Engineer: A histidine sits between the two cysteines of our target, an HMA domain-containing protein from Eubacteriales. The binder is an antibody Fv.

Target: MSQIILKVEGMTCNHCKMRVEKALQGVSGVESVKVDLAAKEAVITGDVERDNLVKAIQNAGYSIVE

Starting binder: VH: QVQLVQSGAEVKKPGASVKVSCKASGYTSEVYFMNWMRQAPGQGLEWMGWIMLNNGLTTYADKFQGRVTFTLDTSISTAYMELSRLRSDDTAVYYCARENVPSGYIAYWGQGTLVTVSS VL: DVVMTQSPLSLPVTLGQPASISCRSSQSLVDSNGKASLHWYLQKPGQSPQLLIYLVSKRASGVPDRFSGSGSGTDFTLKISRVEAEDVGVYYCMQSHDYNPTFGQGTKLEIK

A model of the two together, with the target as the first chain:
Amino acid sequence: MSQIILKVEGMTCNHCKMRVEKALQGVSGVESVKVDLAAKEAVITGDVERDNLVKAIQNAGYSIVE
Amino acid sequence: QVQLVQSGAEVKKPGASVKVSCKASGYTSEVYFMNWMRQAPGQGLEWMGWIMLNNGLTTYADKFQGRVTFTLDTSISTAYMELSRLRSDDTAVYYCARENVPSGYIAYWGQGTLVTVSS
Amino acid sequence: DVVMTQSPLSLPVTLGQPASISCRSSQSLVDSNGKASLHWYLQKPGQSPQLLIYLVSKRASGVPDRFSGSGSGTDFTLKISRVEAEDVGVYYCMQSHDYNPTFGQGTKLEIK
Repeated sequence: MSQIILKVEGMTCNHCKMRVEKALQGVSGVESVKVDLAAKEAVITGDVERDNLVKAIQNAGYSIVE
Repeated sequence: QVQLVQSGAEVKKPGASVKVSCKASGYTSEVYFMNWMRQAPGQGLEWMGWIMLNNGLTTYADKFQGRVTFTLDTSISTAYMELSRLRSDDTAVYYCARENVPSGYIAYWGQGTLVTVSS
Repeated sequence: DVVMTQSPLSLPVTLGQPASISCRSSQSLVDSNGKASLHWYLQKPGQSPQLLIYLVSKRASGVPDRFSGSGSGTDFTLKISRVEAEDVGVYYCMQSHDYNPTFGQGTKLEIK
């Protein structure tokens, strides 16, 4: 199971959730994206590099918590 | 400043399609989403959906799903909205508008494109 | 979708007098930071909508300070302290809190 979990700051509402989901869905190799607003997490599956996911989130205007 | 310049007014018959262009000019900010709205005569604003400018992924409002297609030509900084199987109640001014992130307010609006659908 | 309800829908006003427009949402627009993604637009006759107020109370660039916004939760208000002739047009509230943004029906401000 190729699963990456990212902690994302700045996702404060469903509109934000949709933006983050679309940004991540556009990354090559992503199979699924699930965003949990309460946990401030995005769960991504697929054959992807973490760095590409982080870049997509940052380009969408959000931050990653290390 | 960012300017959004739309294609000119169109007159169409019921059953036809229309493709409206929206070209960004001037300084381009870091707005990643192009929204499309319309406004029927004497009525309010209706959101049709958006296209993410960096990857071309779309979300369409349920009402327009299956009839609308958003596309991009990034080489000329132009977004397109195509609406098919036109009906008389599709007569409206159509707007492109760029959303500001992360607050989600619409910072920049095109001048609007009147599409008239009449038999 | 979040339903946005404006009142009044028609607002005749005498020049120099104050005006107030209400906007109510079908659900709370308060985010996890305590802020609300509620914005106001003015569409002057023959023009595209233009941003007036964002995030409840912040004036867009070039907007006179006679315009102010307030509110929280589901109830929001746009106020004009002294209406001028250039303020004529249709005012819309918009939420960008939920998945799909939605607009109020519009309030047409006219000089009587």

Analyst: That is H15, on a helix that also presents M18, R19 and K22. Binder residues carry H: or L: for the heavy or light chain, target residues have no prefix, and numbering is sequential along each chain. All structures and outcomes here are computational estimates, with nothing measured. Each round makes swaps in the template, the best design so far.

Engineer: Can I order L:S37→L/L:P101→F without worrying about losing binding?

Analyst: Yes, predicted binding improves greatly, and this becomes the template. Leucine reaches C13, where serine had no steady contact. Phenylalanine rests against H15, which proline only grazed, and H:W47 and H:W50 also engage that histidine. The larger hydrophobic side chains probably fill empty space, though their contributions cannot be separated.

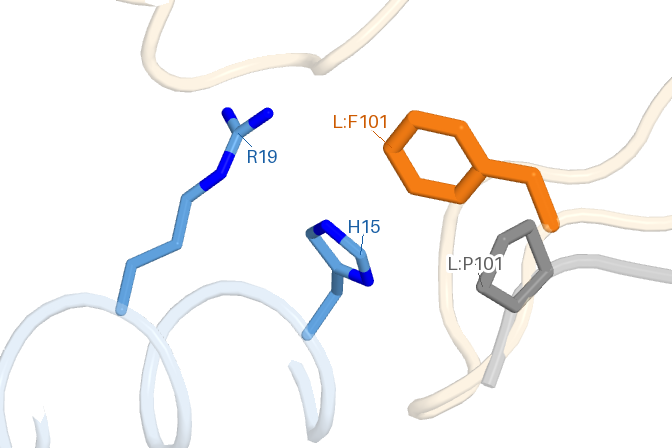
L:P101→F near H15 and R19, with the old side chain gray, the new one orange and target residues blue. In every panel, a dashed line is a polar contact in that particular model; the description keeps to bonds found in a majority of the models.

Engineer: Characterise the binding outcome of H:F33→W/H:L57→M.

Analyst: Predicted binding is impaired, so the template stays. Tryptophan covers R19 and A60 as phenylalanine did, and methionine meets K22 and A23 more fully than leucine. However, H:Y32 loses A60, so the bigger ring may disturb its neighbour.

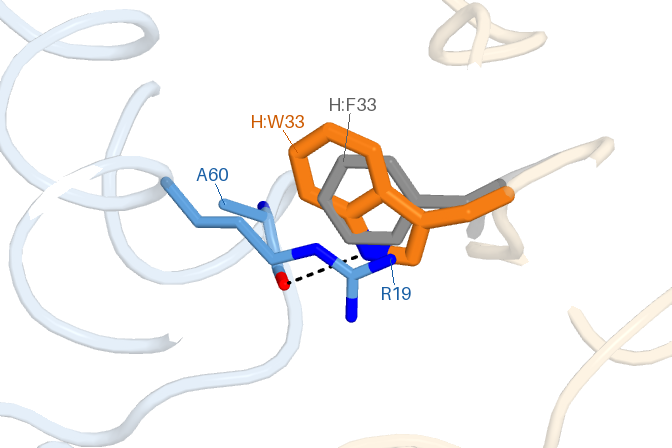
H:F33→W beside R19 and A60.

Engineer: Is H:T58→S/L:S32→T likely to harm binding?

Analyst: No, it is predicted to help, and both swaps carry forward. H:S58 keeps the backbone hydrogen bond to K22, and L:T32 keeps serine's hydrogen bonds and packing with T12. These contacts do not explain the gain.

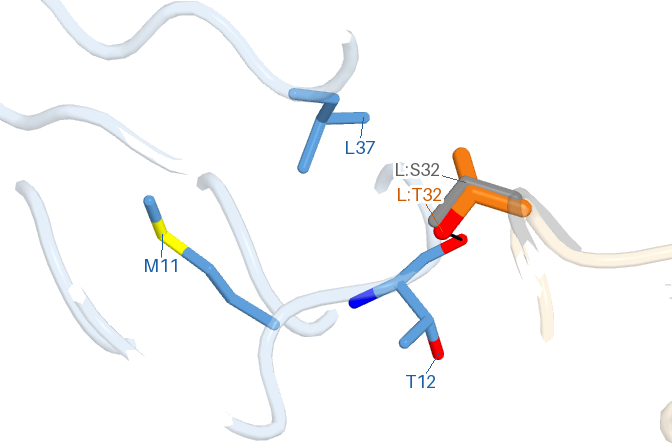
L:S32→T with the target's M11, T12 and L37.

Engineer: What would you anticipate from H:V31→T/L:Y99→E?

Analyst: A decline in predicted binding, so neither is kept. Position H:31 has no steady contact either way. Glutamate preserves tyrosine's packing against N14 and M18 and its backbone bond to H15, leaving the cause unclear.

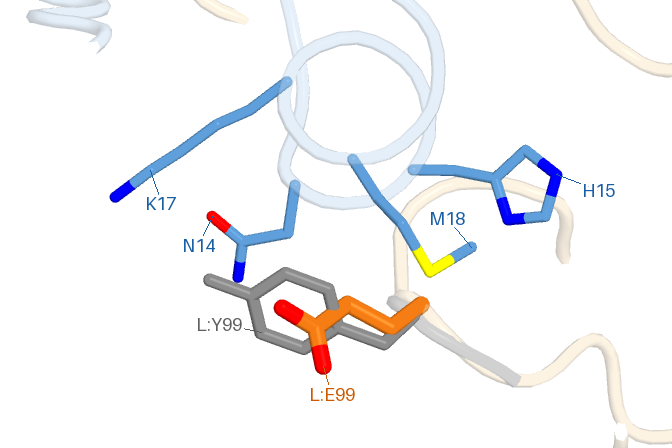
L:Y99→E near N14, H15, K17 and M18.

Engineer: Could L:N33→D/L:Y99→F cost the binder some grip?

Analyst: Yes, the modelled grip loosens, and the template stands. Aspartate turns glancing contacts into packing with T12 and a salt bridge to K40, while phenylalanine keeps tyrosine's contacts. Nothing there explains the loss, but an added salt bridge evidently guarantees no gain.

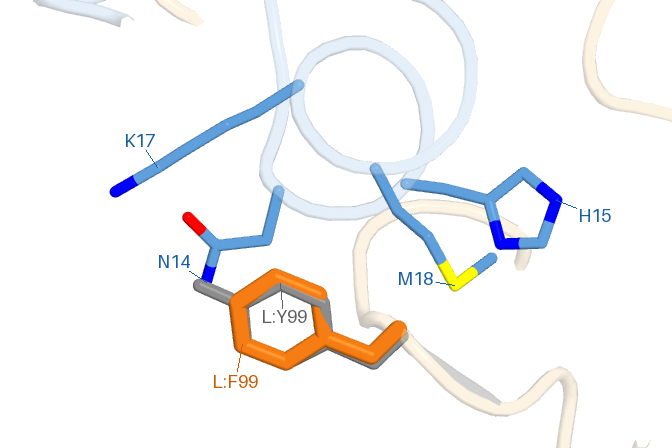
L:Y99→F near N14, H15, K17 and M18.

Engineer: What's the binding outcome of H:S58→T/L:F101→G?

Analyst: A large predicted reduction, so both are dropped. Threonine retains the backbone bond to K22. Glycine removes the ring lying against H15, and H:W47 loses that histidine too. Uncovering H15 is the likelier cause.

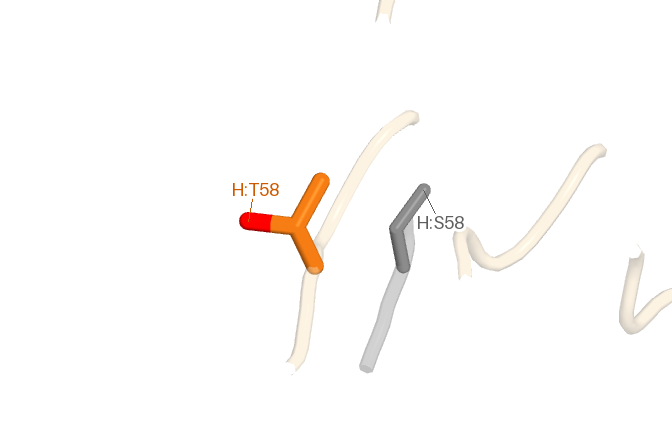
H:S58→T, with no target residue close enough to draw.

Engineer: Can I order H:P102→R/L:D98→L without risking binding?

Analyst: No, binding is expected to drop, so keep the template. Arginine gives up proline's contact with Y62 and finds no steady partner. Leucine loses the backbone bond to H15 and only brushes N14 and H15. Either loss could matter.

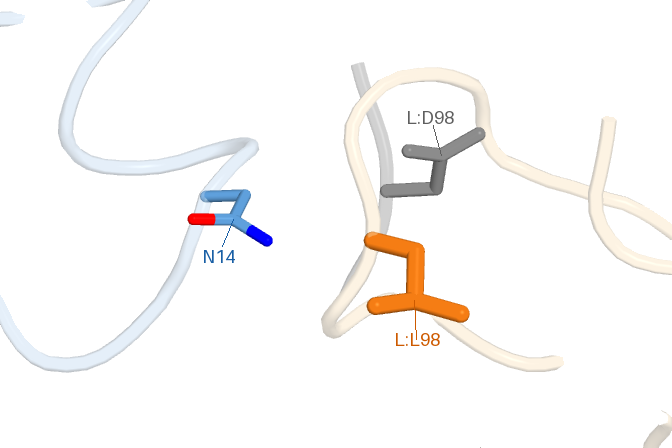
L:D98→L beside N14.

Engineer: How would you characterise H:Y32→L/L:D31→L?

Analyst: Predicted binding is severely impaired, and the pair is discarded. H:L32 still touches N59 and A60 but misses G61, which tyrosine reached. L:L31 stays against T12 but cannot supply aspartate's hydrogen bond. Leucine plausibly lacks the reach for one site and the polarity for the other.

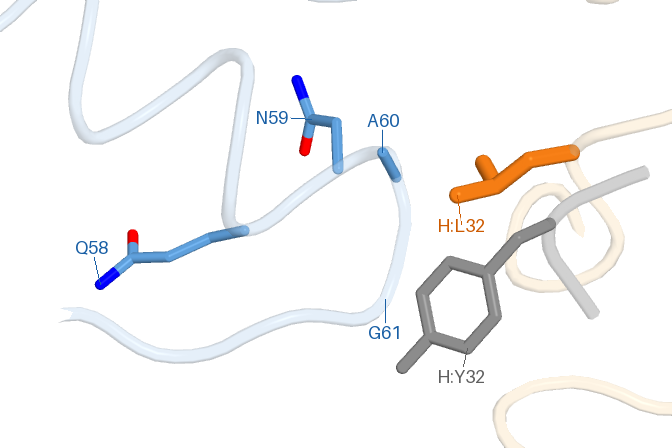
H:Y32→L alongside Q58, N59, A60 and G61.

Engineer: Is L:T32→S/L:H97→L likely to be harmful?

Analyst: Yes, it is predicted to harm binding, so the template stays. Serine keeps the T12 interactions, and leucine keeps histidine's C13 packing and backbone bonds to N14 and H15. The contacts offer no clear reason.

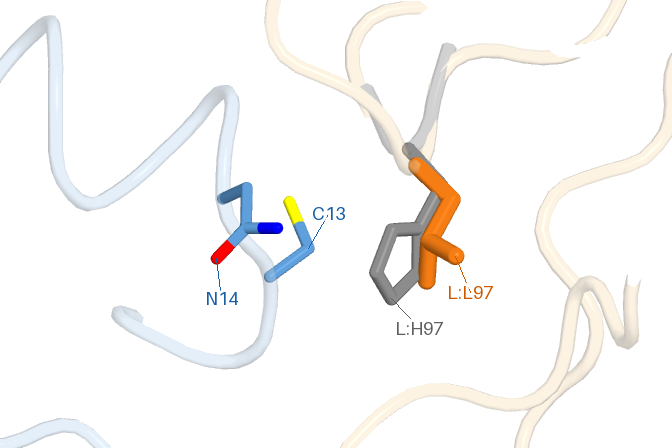
L:H97→L beside C13 and N14.

Engineer: What outcome would you expect for H:V101→I/L:Y99→D?

Analyst: A computed decline in binding, so neither carries forward. Isoleucine adds R19 to valine's contacts with G61 and Y62. Aspartate holds the backbone bond to H15 but loses N14 and M18, perhaps because it is too short to lie across them.

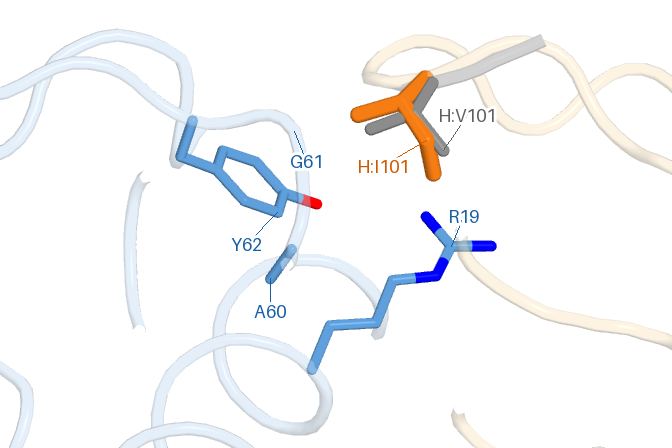
H:V101→I among R19, A60, G61 and Y62.

Engineer: Could H:N100→E/L:Y99→E cost some grip on the target?

Analyst: No, the modelled grip tightens, and this becomes the template. L:E99 preserves tyrosine's contacts. Position H:100 has no steady contact before or after, but H:N54 gains a hydrogen bond to the N59 backbone and H:P102 takes over G61 from H:V101. Since L:Y99→E also appeared in a losing round, H:N100→E may be helping indirectly, perhaps through loop shape or charge.

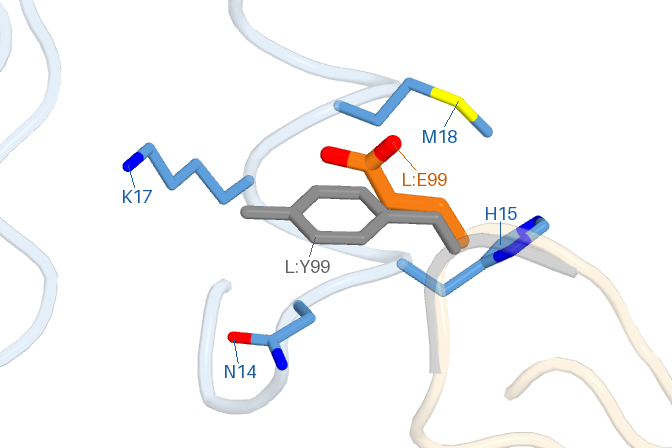
L:Y99→E with N14, H15, K17 and M18.

Engineer: What's the binding outcome of H:Y32→F/H:N35→D?

Analyst: A large predicted reduction, leaving the template unchanged. Phenylalanine keeps tyrosine's contacts, and aspartate, like asparagine, only skims R19, while H:N54 loses its bond to N59. The missing hydroxyl or a poorly accommodated charge might contribute, but the contacts hardly explain so steep a fall.

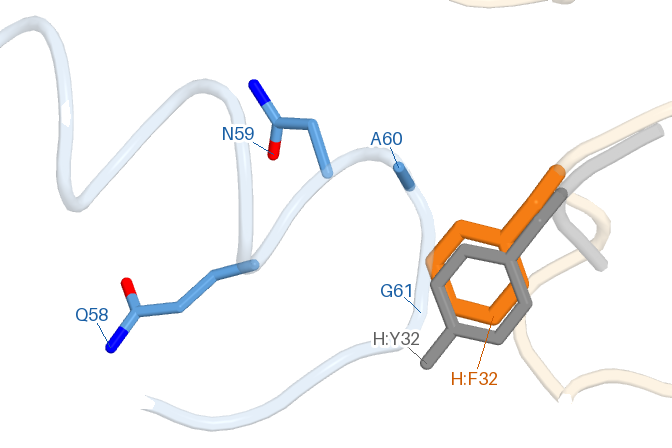
H:Y32→F alongside Q58, N59, A60 and G61.

Engineer: Can I order H:Y32→M/L:T32→N without fear of losing binding?

Analyst: No, predicted binding drops, so both are set aside. Methionine merely grazes N59, where tyrosine spanned N59 to G61. Asparagine keeps the packing and backbone pairing with T12 but loses threonine's side-chain hydrogen bond. Both sites appear to fit less closely.

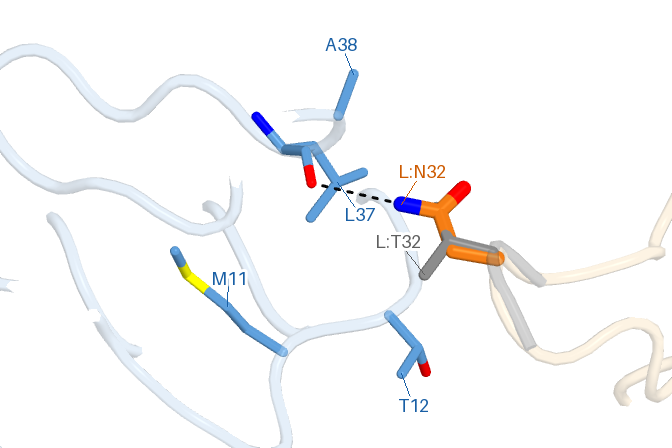
L:T32→N with the target's M11, T12, L37 and A38.

Engineer: Characterise the outcome of H:N35→D/H:G104→K.

Analyst: Modelled binding is impaired, and the template holds. Aspartate loses asparagine's faint touch on R19. Lysine lies against H15 and R19, where glycine hardly reached R19, but H:Y32 comes away from N59, A60 and G61. A bulky positive side chain beside an arginine may unsettle the fit.

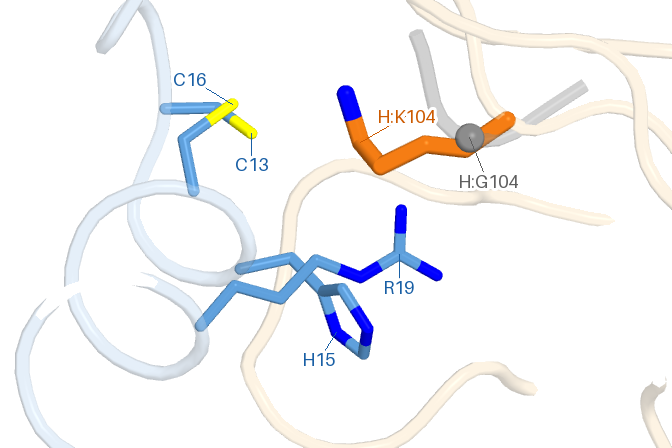
H:G104→K near C13, H15, C16 and R19.

Engineer: Is H:M52→F/H:P102→R likely to hurt binding?

Analyst: Yes, the predicted harm is large, and neither stays. Phenylalanine keeps A23 but trades K22 for N59 and A60. Arginine replaces proline's G61 packing with a bond to that backbone and contact with G10. Meanwhile H:W47 loses H15, L:H97 loses its N14 packing and H:N54 its N59 bond, suggesting that the added bulk displaces better contacts.

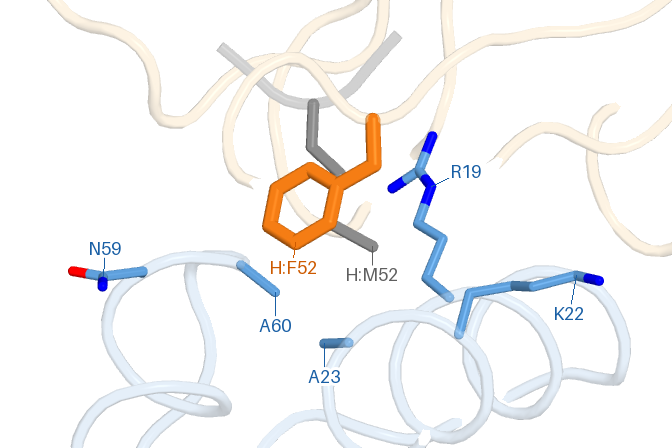
H:M52→F among R19, K22, A23, N59 and A60.

Engineer: What would you anticipate from H:F33→D/H:N54→Q?

Analyst: Essentially no change in predicted binding, so the template remains. Aspartate exchanges packing against R19 and A60 for a salt bridge to R19. The longer glutamine bonds to the backbones of A56 and A60 instead of N59. These gains may offset H:Y32 losing its hold on N59 to G61.

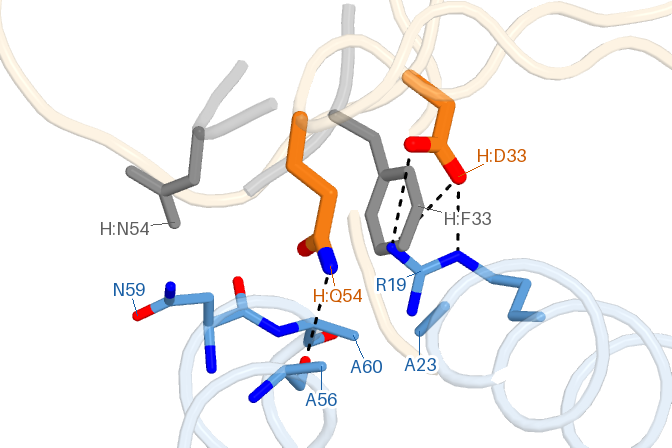
H:F33→D/H:N54→Q with R19, A23, A56, N59 and A60.

Engineer: Could H:Y32→H/L:D98→G cost the binder some grip?

Analyst: Yes, the computed grip loosens, and the pair is dropped. Histidine keeps none of tyrosine's steady contacts, H:N54 loses its N59 bond and H:P102 leaves G61. Glycine preserves the backbone bond to H15, so the heavy-chain losses seem likelier to matter, though added flexibility could contribute.

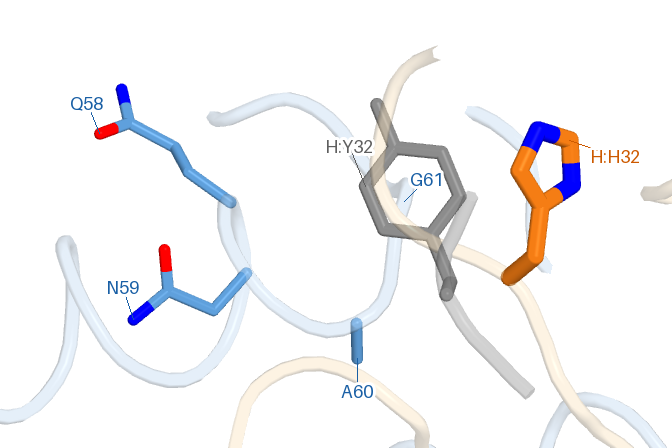
H:Y32→H alongside Q58, N59, A60 and G61.

Engineer: Which design comes out best?

Analyst: The template carrying H:T58→S/H:N100→E/L:S32→T/L:S37→L/L:Y99→E/L:P101→F. It is predicted to bind far better than the start, with a confidently modelled interface.

Final binder: VH: QVQLVQSGAEVKKPGASVKVSCKASGYTSEVYFMNWMRQAPGQGLEWMGWIMLNNGLSTYADKFQGRVTFTLDTSISTAYMELSRLRSDDTAVYYCAREEVPSGYIAYWGQGTLVTVSS VL: DVVMTQSPLSLPVTLGQPASISCRSSQSLVDTNGKALLHWYLQKPGQSPQLLIYLVSKRASGVPDRFSGSGSGTDFTLKISRVEAEDVGVYYCMQSHDENFTFGQGTKLEIK

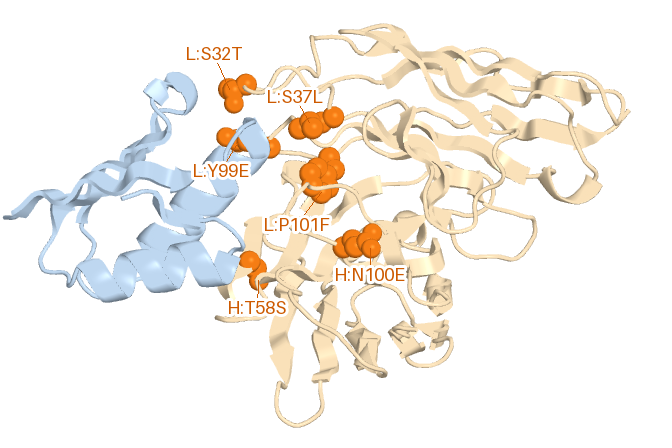
The final complex, with the target pale blue, the binder pale orange and side chains that differ from the start as orange spheres.

Engineer: What does this target want from a binder?

Analyst: The predictions favor aromatic rings around H15, from L:F101, H:W47 and H:W50, with hydrophobic L:L37 against C13. Small hydrogen-bonding side chains at L:31 and L:32 suit T12, while the backbone from L:97 to L:99 holds N14 and H15. Position L:99 seems to need enough length to reach M18, which glutamate supplies. R19 pairs with acidic H:E99 and rests against H:F33, and tyrosine at H:32 is the favored cover for N59 to G61.

Because the swaps come in pairs, individual preferences remain inferences. Still, the predictions argue against stripping the ring from L:101, replacing H:Y32, putting leucine at L:31 or L:98, or adding bulk at H:33, H:52, H:102 or H:104, especially long basic side chains at the last two.